Researcher: The target is an SseB protein N-terminal domain-containing protein from Actinomycetes.

Target sequence: MSYSVFVQRFAHGDAAPMDDALAQELLAPYVVRSEPEFGFVRIAASDGGRADVYASPGSLMVSRFSWGGILDVLAGLVERLDAVLLLQEGVAVLATAGQRAHLPPELQPDAVVVDLTGAAVRAVIEGL

Starting nanobody, numbered sequentially: EVQLVESGGGLVQAGGSLRLSCVASGISIKNHILAWYRQPPGNERDWVATIVGKLGLYADSVKGRFTVSRDNAKNTLYLQMNSLEPEDTATYYCWDVNNNIWGQGTLVTVSS

Predicted starting complex, target first:
């Protein structure tokens, strides 16, 4: 089952730089395969779930992943990077209410604030 | 069976505009994360733009000049390129991130 999400920081209604070095540091313990030419890593969570991660400047695209431990990894990553999780349907999942005002206006109405855990993220995705 | 086919590339003068299309067949691209990349001659493939839902995200070098969009009814991704400069010369590729499928590319050449 192919599902994709985007890890992106926003400020002042627009995309903002994300700490790319910190992102790589946070992913490193989970990496099981790397193809640096494409900014690609495959990660595995402790429950054996996997994901494909593609880095672009200031963002991460995450695809083809299991719903279990990978979502916990993503939730932690988003929190540590002061980012949001942008679901493929175009819904932003936020860790704090204050982040809503930083989103592009078109994302603000449907954005969801959760206690940022893998389970909460899963519930949002399943509700779409 | 599943394909992405880019078109709309060509030769254009600096300051001009082009609209690239990427037509998907064999799958629906609705709700997929889709991206444009480009490969300048003799260089690595660089990110240009991504569309997530209705939101376009852009590399700094193209912000304000390029617009990514999609038409779900036509199963097509677009890149509108305005104010083109010689450094925009590249082969442009579309990518369906969900399926990890690339198109074959369309060449854009911007002359001074």

Modeller: All structures and binding effects here are computed, and would need experiments to confirm them.

Researcher: Is N100R, in the binder's CDR3, predicted to be good or bad for binding?

Modeller: Bad. N100 rests against the target's R64, whereas the arginine finds no steady partner and the binder docks differently. Repulsion between the two positive side chains is a plausible cause.

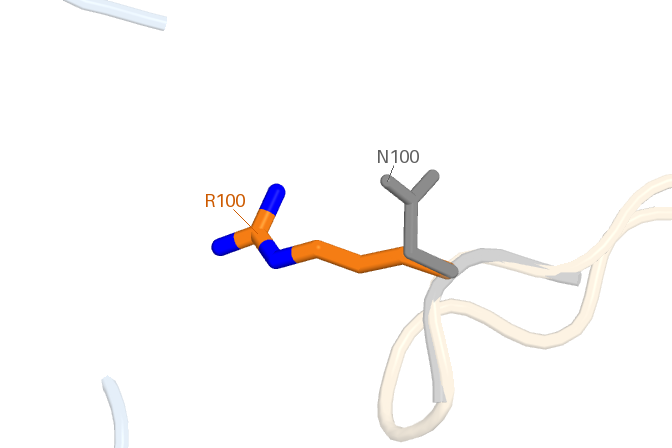
N100R with the old binder overlaid, the old side chain gray and the new orange; target residues, blue in these close-ups, are too distant to appear. Dashes in these pictures mark polar contacts in a single prediction; the text counts only contacts that most of the models share.

Researcher: Is N98W, also in CDR3, predicted to strengthen or weaken binding?

Modeller: To weaken it greatly. N98 hydrogen-bonds to the target's S4 and Q88, and through its backbone to S2 and R64. With tryptophan, no reliable docking emerges. The bulky ring probably cannot fit this polar network.

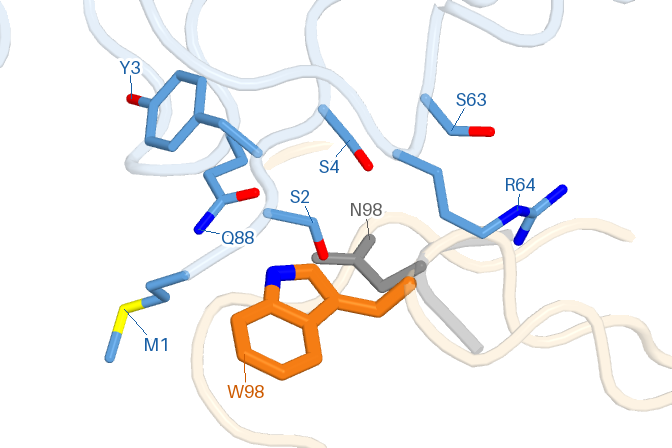
N98W with target residues including S2, S4, R64 and Q88.

Researcher: Would V52N in CDR2 be a step backward?

Modeller: Yes, predicted binding worsens. V52 nestles against the target's F6, L86 and Q88. Asparagine keeps the first two and hydrogen-bonds to the L86 backbone, but loses Q88, while binder W47 leaves target S56. The new bond apparently cannot replace valine's snug, nonpolar fit.

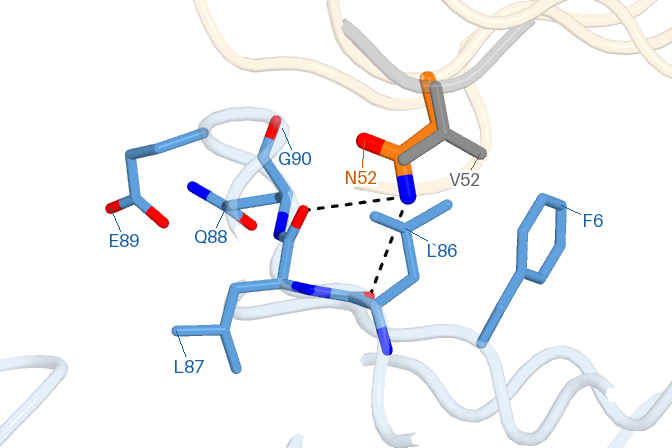
V52N with target F6, L86 and Q88.

Researcher: Good or bad in the predictions: N31R in CDR1?

Modeller: Neither. Arginine preserves N31's backbone hydrogen bond to the target's Q88 and adds packing and a salt bridge with E89. Such pairs often gain little when they compete with water, which may be the case here.

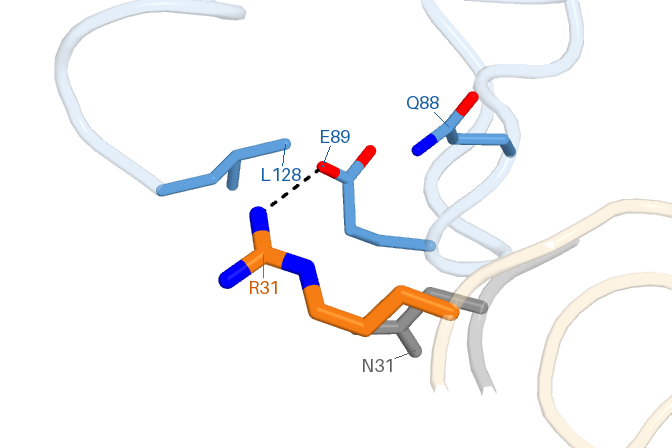
N31R with target Q88 and E89.

Researcher: Should we expect I33W, in the same loop, to strengthen or weaken binding?

Modeller: Expect it to weaken sharply. I33 sits against the target's S4, V5, M61 and Q88, and tryptophan leaves the model without a convincing complex. The space between those residues seems too tight for a double ring.

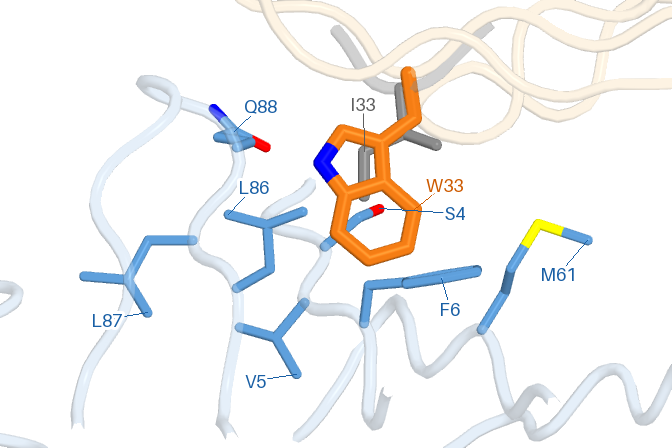
I33W with target S4, V5, M61 and Q88.

Researcher: Would N99L in CDR3 set the binder back?

Modeller: No, in the predictions it is more like standing still. N99 only brushes the target's S2 and R64, and leucine just grazes R64. Elsewhere, binder N31 gains target E89 and binder W47 loses target S56. Position 99 looks too peripheral for added hydrophobicity to count.

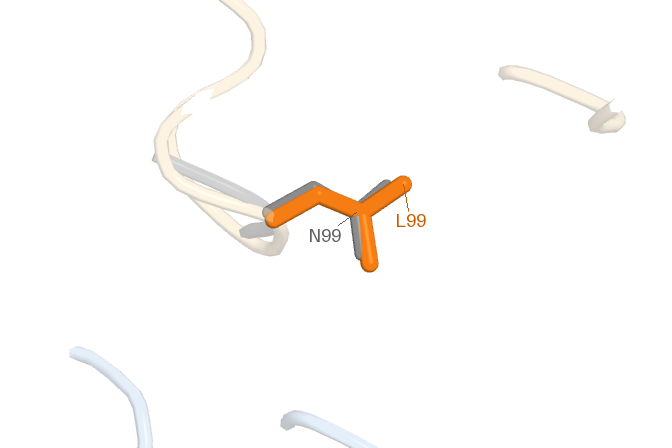
N99L, with no target residue near enough to draw.

Researcher: Is N98D good or bad for modelled binding?

Modeller: Very bad. Aspartate keeps the hydrogen bonds to the target's S2 and S4 but loses those to R64 and Q88, although binder I33 picks up target F6. Aspartate has asparagine's shape but is charged and cannot donate a side-chain hydrogen bond, so the neutral amide seems to matter.

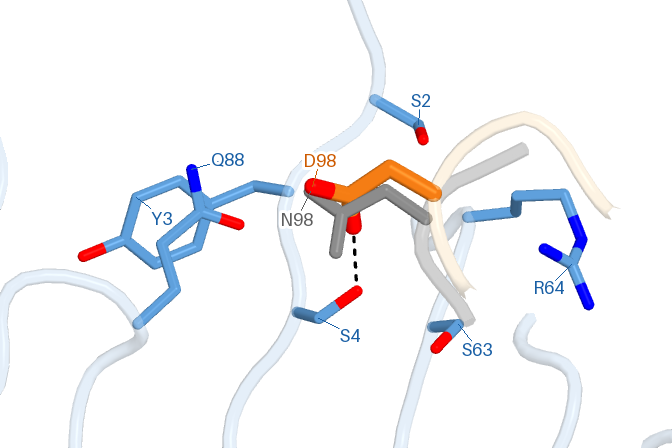
N98D with target S2, S4, R64 and Q88.

Researcher: Is G53R in CDR2 predicted to make binding stronger or weaker?

Modeller: Weaker. G53 lies lightly beside the target's Q88, E89 and G90. Arginine presses on E89 and G90 and forms a salt bridge with D110, but binder V52 comes off target F6. Accommodating a side chain may disturb the loop more than the bridge repays.

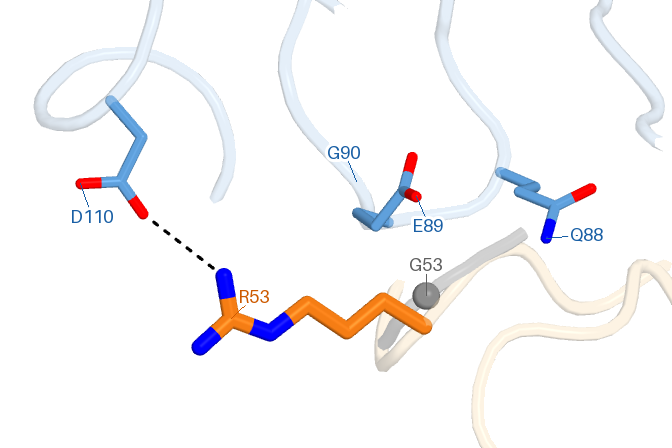
G53R with target E89, G90 and D110.

Researcher: Would I33N be a step backward?

Modeller: Yes, a large one in the predictions. Asparagine hydrogen-bonds to the target's S4 and touches F6 and Q88, but gives up isoleucine's contacts with V5 and M61. Binder N100 gains a hydrogen bond to target Y54, while binder L55 and L57 lose target F10 and F6, respectively. A polar group seems a poor substitute for isoleucine's nonpolar packing.

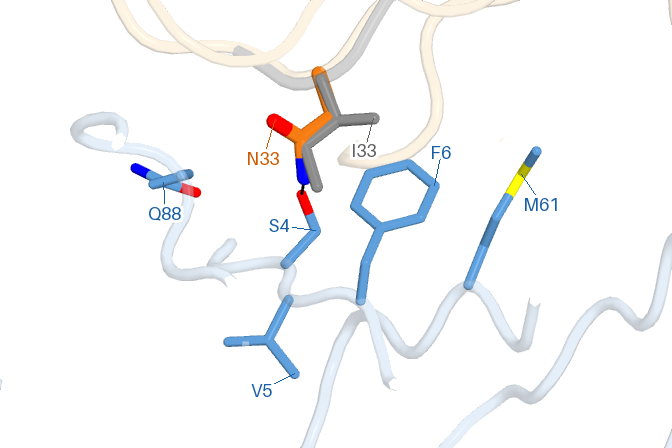
I33N with target S4, V5, F6, M61 and Q88.

Researcher: Good or bad: H32E in CDR1?

Modeller: Good, by the predictions, so it becomes the parent. Neither histidine nor glutamate touches the target consistently. Binder I33 gains target F6, but binder W47 loses S56, and binder N98 loses its hydrogen bonds to S4 and R64. These contacts do not explain the gain, which may be indirect.

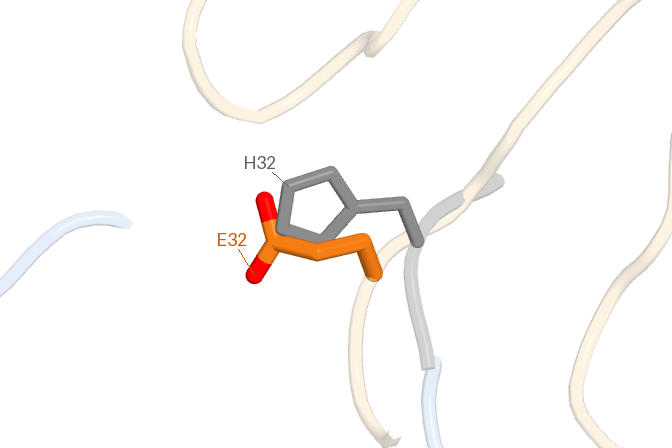
H32E, with no target residue close enough to show.

Researcher: On the H32E parent, is N31Y expected to strengthen or weaken binding?

Modeller: To weaken it. Tyrosine leans on the target's E89, but the backbone hydrogen bond to Q88 disappears, and binder I33 and V52 both lose target F6. New hydrogen bonds from binder V97 to target S63 and binder N98 to target S4 evidently do not compensate. Arginine kept the Q88 bond and was tolerated, suggesting that bond matters more than reaching E89.

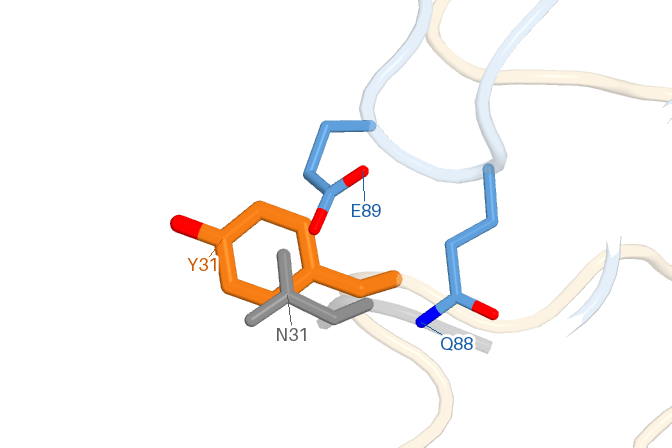
N31Y with target Q88 and E89.

Researcher: Would V52L lose ground?

Modeller: Yes, predicted binding worsens greatly. Leucine still meets the target's F6 and L86 but, like asparagine, loses Q88. Both branch farther from the backbone than valine, so the site probably needs valine's compact shape as well as nonpolar character.

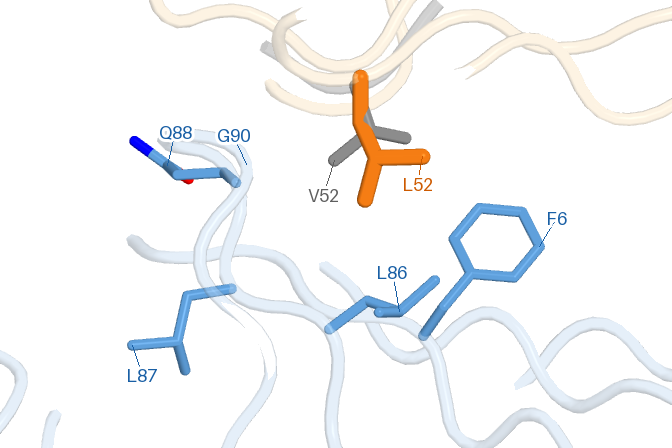
V52L with target F6, L86 and Q88.

Researcher: Is L57Y in CDR2 good or bad for predicted binding?

Modeller: Bad, by a wide margin. Leucine touches the target's F6, and tyrosine extends to F10 and L86 as well. Binder N98 regains its hydrogen bond to target S4, while binder I33 loses F6. The broader contact does not explain the drop; perhaps the hydroxyl is costly to bury among nonpolar side chains.

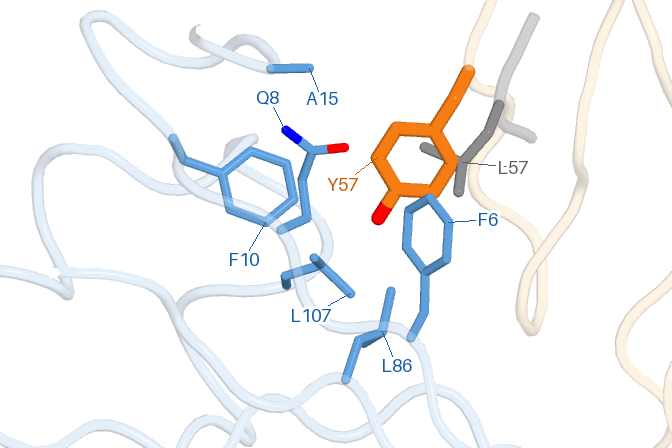
L57Y with target F6, F10 and L86.

Researcher: Is G53D predicted to strengthen or weaken binding?

Modeller: To weaken it. Where glycine only skims the target's Q88 to G90 loop, aspartate lies against E89, bringing like charges together. Since positive arginine also fares worse, the shared problem is probably the loss of glycine's small size or backbone freedom.

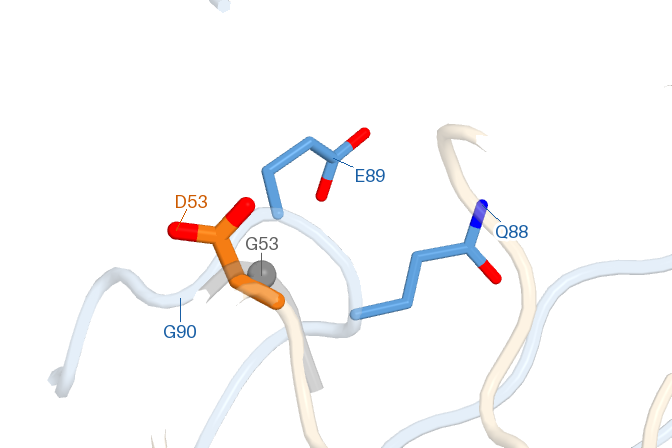
G53D with target Q88, E89 and G90.

Researcher: Would W95L in CDR3 be a step backward?

Modeller: No, a predicted step forward, and it joins H32E in the parent. Tryptophan covers the target's Y54 and M61. Leucine keeps Y54, while binder A35 and Y37 take over M61 and binder R45 reaches target F38. The smaller residue may let the framework settle closer. That apparently outweighs binder I33 losing target F6, L55 losing E106, and V97 losing its backbone hydrogen bond to R64.

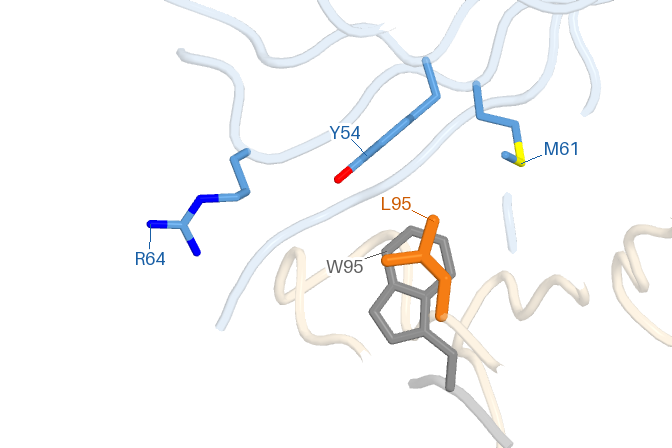
W95L with target Y54, M61 and R64.

Researcher: With H32E+W95L as the parent, is I33V good or bad?

Modeller: Very bad, in the predictions. Isoleucine contacts the target's S4, V5 and Q88; valine keeps Q88 and gains F6 but loses the other two. Binder A35 and Y37 also lose target M61, and binder R45 loses F38. Removing a single carbon seems enough to unsettle the wider interface.

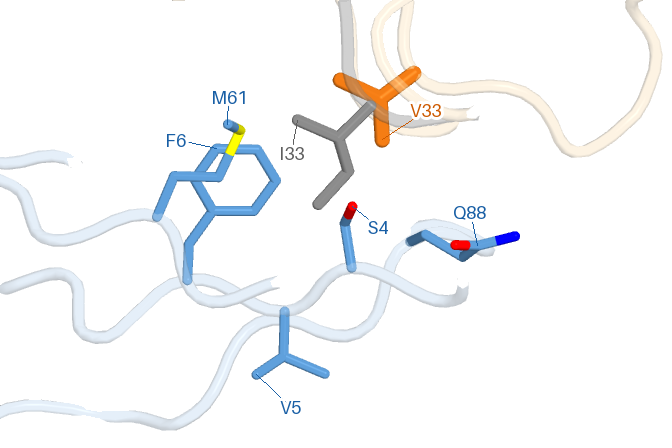
I33V with target S4, V5, F6 and Q88.

Researcher: Is L57F predicted to strengthen or weaken binding?

Modeller: To strengthen it, so it is carried forward. In this parent, leucine touches the target's F6 and F10. Phenylalanine adds Q8, A15 and L86, and binder I33 regains F6, though binder L55 loses target P104. A nonpolar ring appears to suit this largely hydrophobic patch. The contrast with tyrosine points to the hydroxyl, but that candidate also lacked W95L, so the comparison is imperfect.

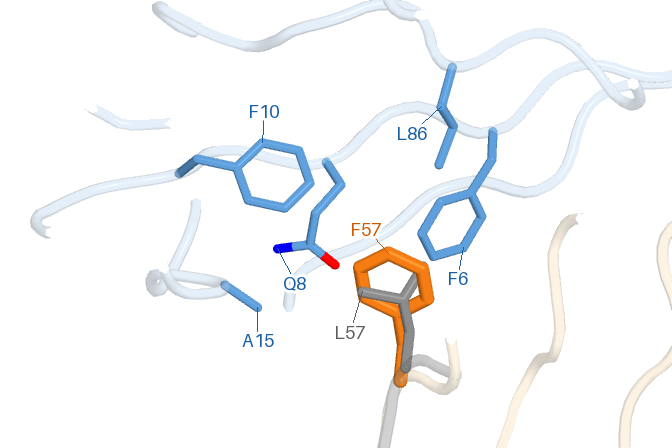
L57F with target F6, Q8, F10, A15 and L86.

Researcher: Which design is best overall?

Modeller: H32E+W95L+L57F, predicted to bind far better than the starting nanobody, with a confidently modelled interface.

Its sequence: EVQLVESGGGLVQAGGSLRLSCVASGISIKNEILAWYRQPPGNERDWVATIVGKLGFYADSVKGRFTVSRDNAKNTLYLQMNSLEPEDTATYYCLDVNNNIWGQGTLVTVSS

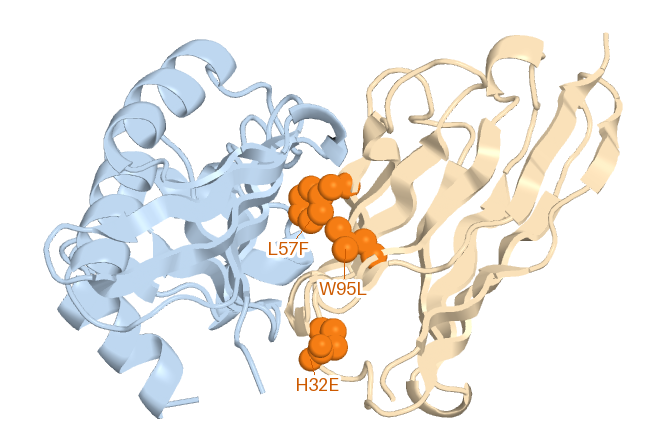
The final complex, target pale blue and binder pale orange, with the edited side chains as orange spheres.

Researcher: What does this target want from a binder?

Modeller: The predictions favor closely fitted nonpolar side chains around the target's F6 and L86: isoleucine at binder position 33, valine at 52 and phenylalanine at 57. They favor leucine over tryptophan at 95, against target Y54, with binder A35 and Y37 meeting target M61.

On the polar side, they favor a neutral amide at binder 98, bonding to target S2, S4 and Q88, and an intact backbone hydrogen bond from binder 31 to Q88. Glycine is preferred at 53, asparagine over arginine at 100, and glutamate at 32 for reasons that remain unclear.

They argue against resizing 33 or 52 or making them polar, adding bulk or charge at 98, and putting tyrosine at 31 or 57. New salt bridges near the target's E89 bring no predicted gain, and extra contacts seem to help only when the existing fit survives.